Client: My target is a DUF721 domain-containing protein: MFAFMKSNREPYAGWMMWLQIHYLRSMERNDAKPLKAAIQQFIRAHRMQGKLDEVDVVKAWGVVFGVFVEKQTRSLRLQLDGKLWVKLDSGPLKEELMMAKGKMVDLLNEELGRPLIKEIVIQ

The starting design is a 75-residue minibinder: SKEENFEQLQALFDLVVEKAKKSPKTEELEKLVKKAKKIMKKIDKMMKNGEEDDEKYVEKVLEQLKVMKEILELI

A model of the two together, with the target as the first chain:
Amino acid sequence: MFAFMKSNREPYAGWMMWLQIHYLRSMERNDAKPLKAAIQQFIRAHRMQGKLDEVDVVKAWGVVFGVFVEKQTRSLRLQLDGKLWVKLDSGPLKEELMMAKGKMVDLLNEELGRPLIKEIVIQ
Amino acid sequence: SKEENFEQLQALFDLVVEKAKKSPKTEELEKLVKKAKKIMKKIDKMMKNGEEDDEKYVEKVLEQLKVMKEILELI
């Protein structure tokens, strides 16, 4: 029942998370699996998975394309649909990378280890 | 809310540290726990000082989540 969580907060996110934490505090077993699950629930409750995925993409960008490209990159934004929006400071680099967008997707997903990126949009 | 996010993160962090204490100590585990404690102190300062930059707060929370996950992979 949501009586305790009647405030302006998201009721399921806050209440279920606190119940899970309370349960974990009372556990006698030293099994990490329930705590791993609680961390995943925290990520879901606060809608942070997209931001975590974006951090991974930013790291992969630097690894795959190197420091020069990274320094020319003004912003990277990963949308939930898999579109990676790239803003670059250099017109010549923008033109060069636009010609290689398919290859860039493949290289980034290989570095990420999963098909997180579906399309690159260069601004 | 940012306050509830912080309170829940703190509770999860405390549980991660508690489990790490019950596990065999290794150099890698101790380094990660130290890192997690350092990050948590920075987040706490952000909340106490009234830091208005939500993006900086979220960035540190994401960093903390990654370190906490790494700790749990070792135990």

Where does it sit?

Consultant: On a largely helical surface. Binder helix 1 lies against target W18, I21, L35 and F42, while helix 3 covers target I39, M48 and L52 and forms salt bridges with target K36 and D56. All structures and binding changes here are computed predictions, not observations.

Client: Verdict on L15Y with E18A?

Consultant: Strongly detrimental, as modelled. Binder L15 rests against target L24, R25 and L35, while binder E18 has no steady partner. The variant cannot be placed reliably, so contacts don't reveal which replacement matters. The starting design remains the incumbent.

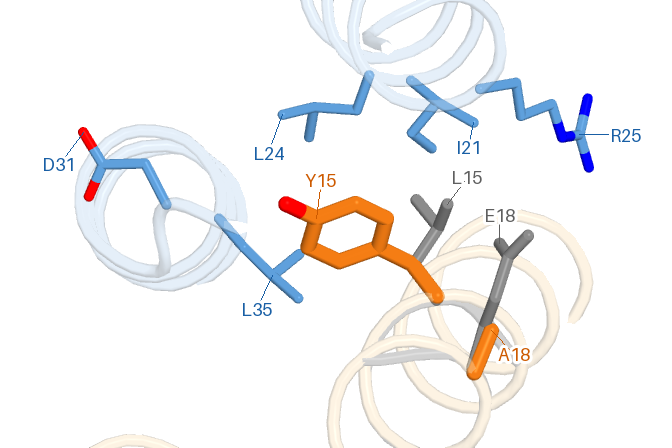
L15Y and E18A on the incumbent's pose near target L24, R25 and L35, with old side chains gray, new ones orange and target residues blue. In every panel, a dashed line is a polar contact in that particular model; the text goes by what most predictions agree on, which may be fewer bonds.

Client: Should K22Y with K69W be considered a gain-of-binding design?

Consultant: No, predicted binding is neutral. Binder position 22 trades target N30 for M27, and binder W69 reaches beyond target I39 to K36 and Q40. Binder M68 loses target I39, however, which may offset the gains. The incumbent stays.

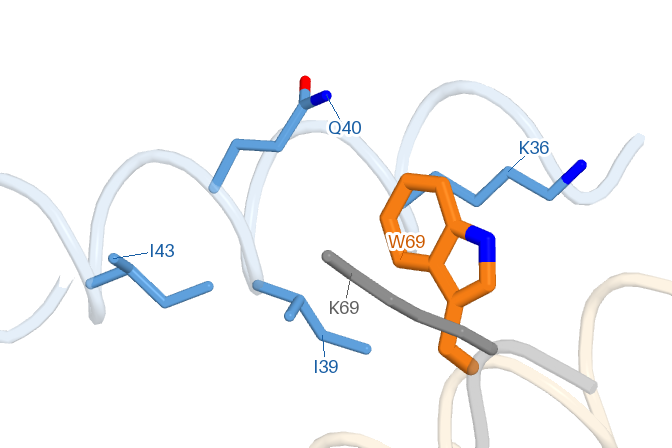
K69W beside target K36, I39, Q40 and I43.

Client: Would dropping E7D with L9N mean missing a better binder?

Consultant: No, drop it; predicted binding declines sharply. In helix 1, E7 touches target W18 and L9 touches target F42. No dependable pose emerges for the variant. Polar asparagine may suit that phenyl ring poorly, but the shorter aspartate could also contribute.

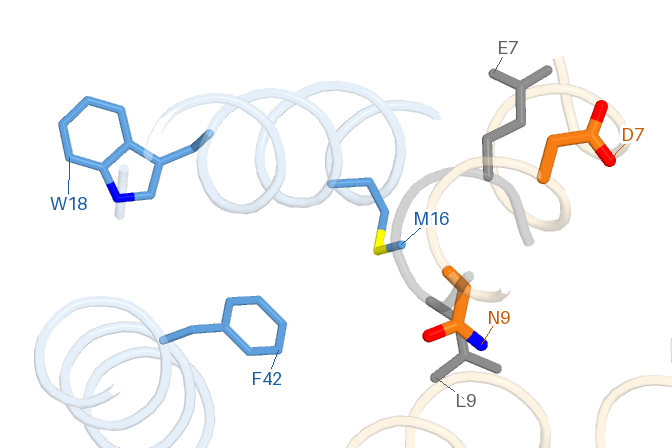
L9N and E7D with target M16, W18 and F42.

Client: Verdict on L12A with L15V?

Consultant: Detrimental, by prediction. Binder L12 sits among target M17, I21, I39 and F42. With both leucines shortened, the binder sits differently: its A12 only grazes target I43, M48 and L52, and its V15 moves to target M48 and K51. Their lost bulk probably helps anchor the original arrangement.

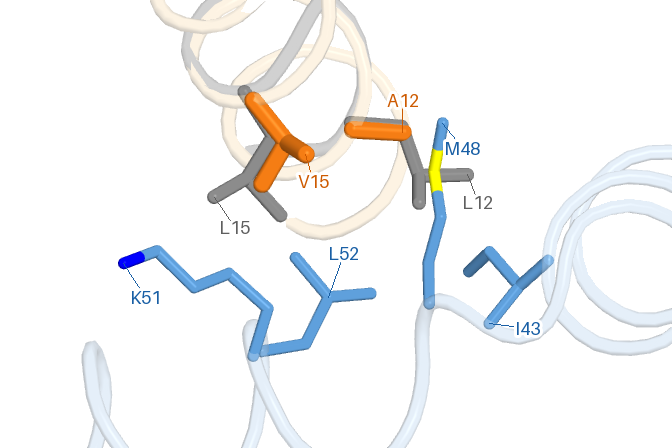
L12A and L15V near target I43, M48, K51 and L52, with the old binder laid onto the new pose.

Client: Does L15Q with K19Q count as a gain of binding?

Consultant: No, it is predicted to lose binding heavily. Binder Q15 keeps target L35 but exchanges L24 and R25 for Y23. Binder position 19 moves its hydrogen bonding from the target R29 backbone to S26. Burying a polar amide in place of leucine may be costly.

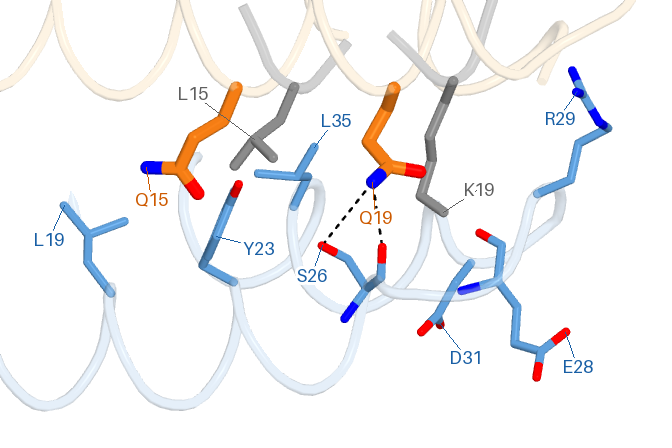
K19Q and L15Q with target Y23, S26, R29 and L35.

Client: If I drop E4D with K19Q, do I miss a better binder?

Consultant: No, it is expected to bind about the same. Binder position 4 loses its hydrogen bond to target W18, and binder Q19 bonds to the target N30 backbone. Since K19Q is tolerated here, L15Q is the likelier cause of the previous loss.

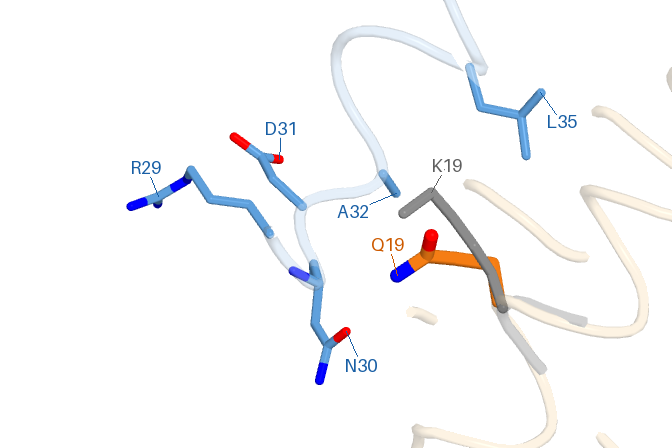
K19Q near target R29, N30 and A32.

Client: Verdict on L15K with L72F?

Consultant: Severely detrimental in the prediction. Binder L72, in helix 3, fits against target A32, L35 and K36. Phenylalanine might crowd that spot, and lysine brings charge to binder position 15, near target R25. Without a trustworthy pose, both ideas are conjecture.

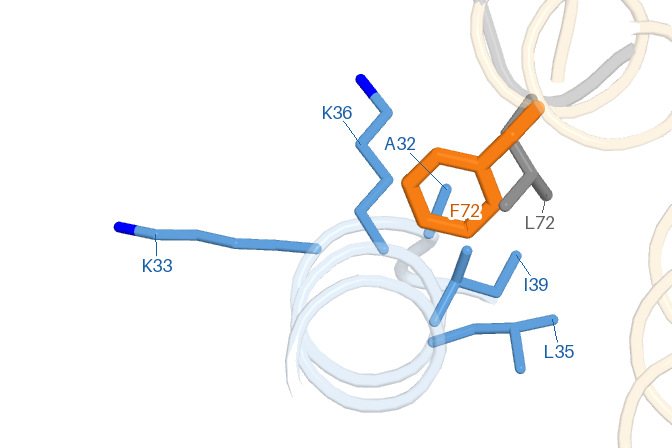
L72F on the incumbent's pose beside target A32, L35 and K36.

Client: Is L65M with E73L a gain-of-binding design?

Consultant: No, computed binding falls steeply. In helix 3, L65 meets target F42 and E73 pairs with target K36. Leucine cannot form that salt bridge, and flexible methionine may pack less firmly, but the variant's placement is too uncertain to tell.

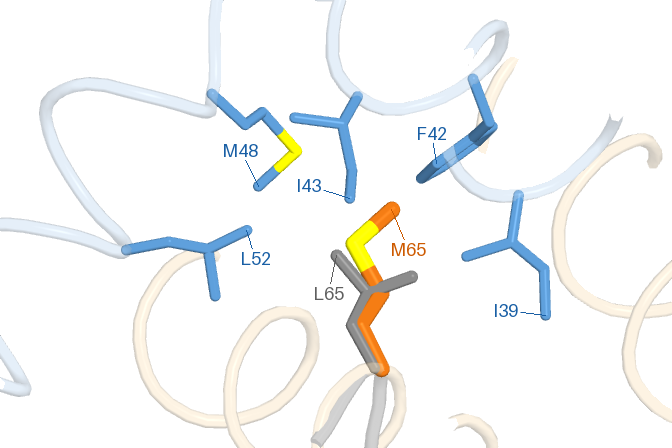
L65M on the incumbent's pose among target F42, I43, M48 and L52.

Client: Would leaving out Q8A with L72I cost me a better binder?

Consultant: No, leave it out; predicted binding is far weaker. Binder Q8 hydrogen-bonds to target H46 and the G14 backbone while lying against target M17, W18, I21 and F42. Alanine could do little of that, and isoleucine reshapes binder position 72. There is no reliable pose, and neither replacement is isolated.

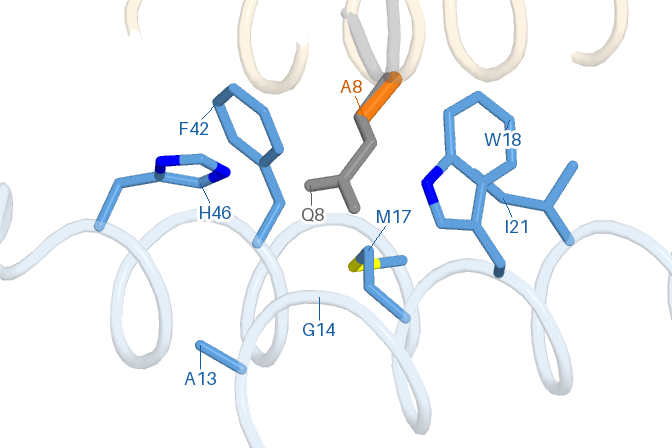
Q8A on the incumbent's pose near target G14, W18, F42 and H46.

Client: Verdict on A11G with L65I?

Consultant: Beneficial, as predicted, and this design becomes the incumbent. Binder I65 keeps target F42 and adds I43 and L52, suggesting that its branching suits this hydrophobic patch. Binder position 11 gives up target I21 and only brushes target L19. The replacements arrive together, so neither gets sole credit.

Helix 1 also has different neighbours now. Binder L12 touches target W15 and L19, and binder L15 lies against target L19 and Y23.

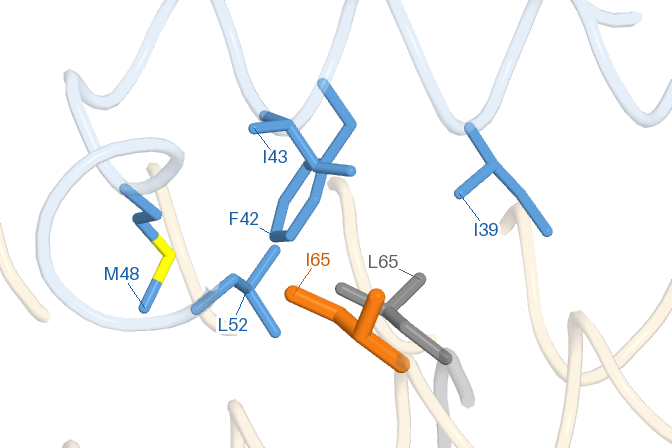
L65I among target F42, I43, M48 and L52.

Client: Should adding L62K with E73Q be considered a gain of binding?

Consultant: No, the modelled loss is large. Binder L62 nestles against target M48, K51 and L52, whereas lysine finds no lasting contact. Binder Q73 holds target K36 by a hydrogen bond instead of a salt bridge. Binder I65 also loses target L52, and binder K66 its bridge to target D56, so helix 3 appears to loosen broadly.

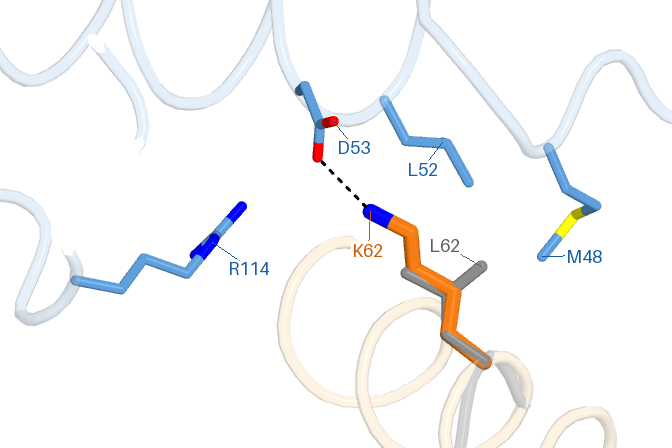
L62K near target M48, L52 and D53, with the old binder laid onto the new pose.

Client: Suppose I drop K19R with V58A. Am I missing a better binder?

Consultant: No, drop it; expected binding declines. Binder K19 bonds to the target S26 backbone and leans on target M27 and L35. Arginine instead bonds to the backbones of target L24 and D31, without that packing. Binder position 58 stays marginal. The pose shifts, and binder Q8 and L12 both leave target W15, which may outweigh their new contacts.

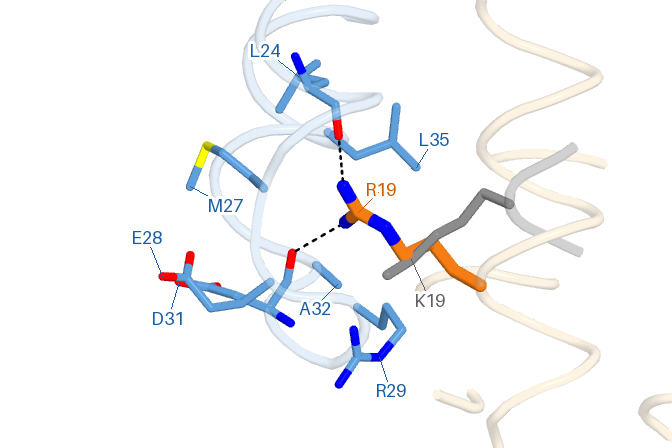
K19R with target L24, M27, D31 and L35.

Client: Verdict on L62E with E73A?

Consultant: Highly detrimental, by computation, with no credible pose. Charge again replaces the leucine facing target M48 and L52, and alanine cannot pair with target K36. Both designs that charge binder position 62 also remove its E73, so the effects remain entangled.

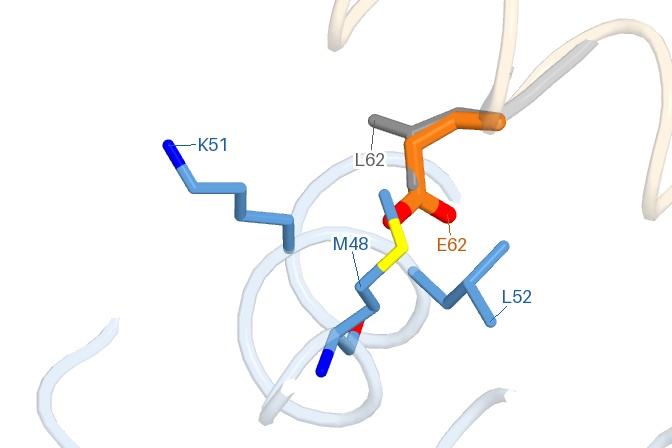
L62E on the incumbent's pose beside target M48, K51 and L52.

Client: Does L12F with M68E gain binding?

Consultant: No, it loses a great deal of predicted binding. Binder L12 is surrounded by target W15, L19, A38, I39 and F42, and binder M68 also touches target I39. The variant has no settled placement. The ring may be too large, or glutamate unwelcome beside a nonpolar surface.

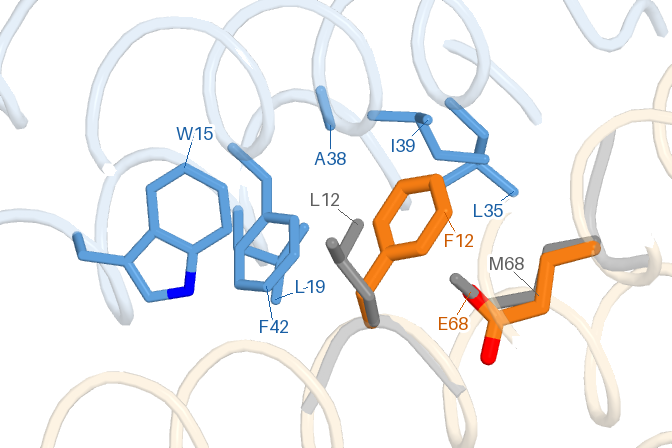
L12F and M68E on the incumbent's pose near target W15, I39 and F42.

Client: Would I miss a better binder by dropping E4R with N5M?

Consultant: No, modelled binding is about the same. Binder E4 only skims target P11 and H46, and arginine finds no steady partner. Binder M5 still lies against target F42 and H46 but lacks asparagine's hydrogen bond, which seems dispensable here.

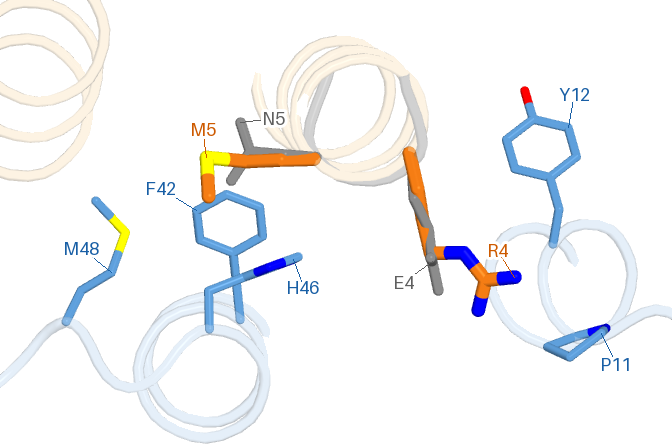
N5M and E4R with target P11, F42 and H46.

Client: Verdict on L15M with V58F?

Consultant: Neutral in the prediction, so the incumbent stands. Binder M15 keeps target L19 and Y23 and adds Q20, while binder L12 loses target L19. Binder F58 scarcely reaches target M48, so its extra bulk seems to go unused.

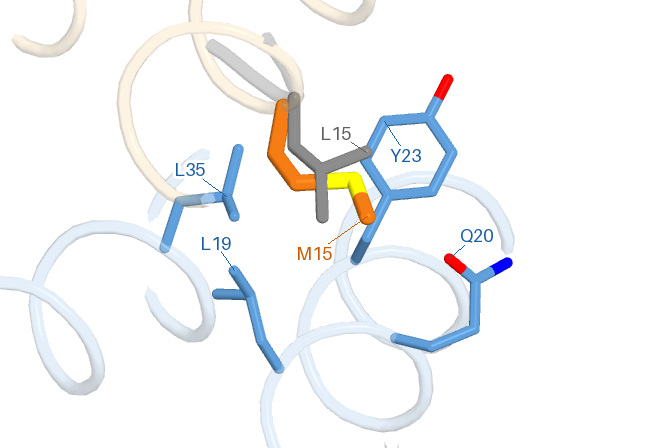
L15M beside target L19, Q20 and Y23.

Client: Should L15Y with V58E be considered a gain-of-binding design?

Consultant: Yes, it gains predicted binding and becomes the incumbent. Binder Y15 lies against target L19, Q20 and Y23. Binder E58 rests on target K51, which valine hardly reaches, and their opposite charges may help. Methionine has the same partners as tyrosine, so those contacts alone don't explain the gain.

L15Y also appears in the much weaker prediction with E18A. That design lacks A11G and L65I, and its parent's L15 faces different target residues. Either the background or the accompanying replacement could account for the contrast.

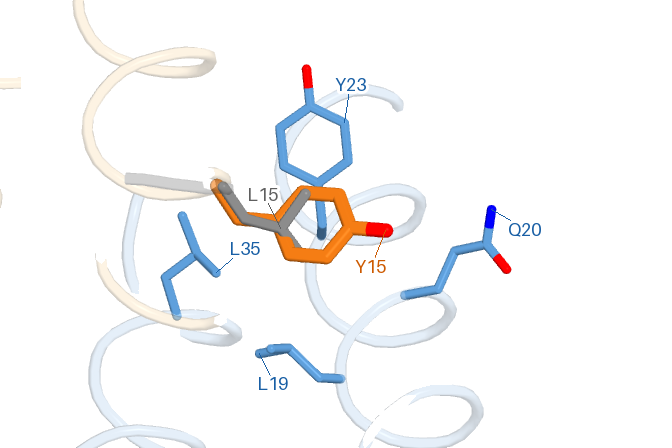
L15Y beside target L19, Q20, Y23 and L35.

Client: Which design is best overall?

Consultant: The one carrying A11G, L15Y, V58E and L65I. Its interface is confidently modelled, and it is predicted to bind far better than the start: SKEENFEQLQGLFDYVVEKAKKSPKTEELEKLVKKAKKIMKKIDKMMKNGEEDDEKYEEKVLEQIKVMKEILELI

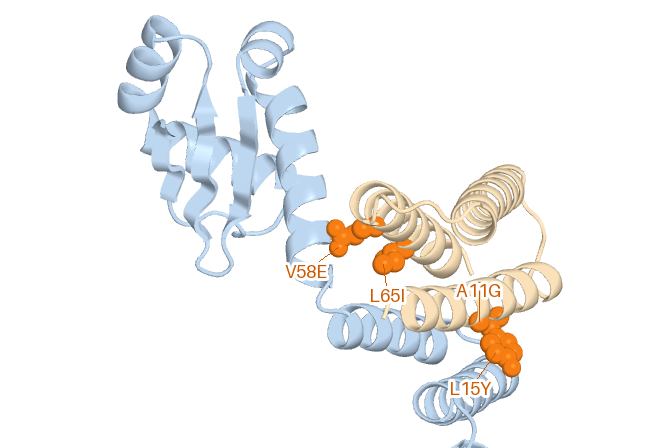
The whole final complex, with the target pale blue, the binder pale orange and side chains that differ from the start as orange spheres.

Client: What does this target want from a binder?

Consultant: The predictions favor a close-fitting hydrophobic face over target I39, F42, I43, M48 and L52, supplied by binder L9, L12, V61, L62, I65 and M68, with binder L72 against target L35. I65 is favored together with G11. Binder position 15 seems to want a sizeable, mostly nonpolar side chain, with tyrosine doing best alongside E58.

Around that core, they favor keeping binder Q8 for target H46, binder E18 beside target Y23, and the salt bridges from binder K66 and E73 to target D56 and K36. Binder positions 4, 5, 22 and 69 look more tolerant.

They disfavor designs that shrink binder Q8, resize L12, reshape L72, remove E73, or put amides or charges at hydrophobic positions 9, 15, 62 and 68. Every replacement comes paired with another, so each of these preferences is an inference.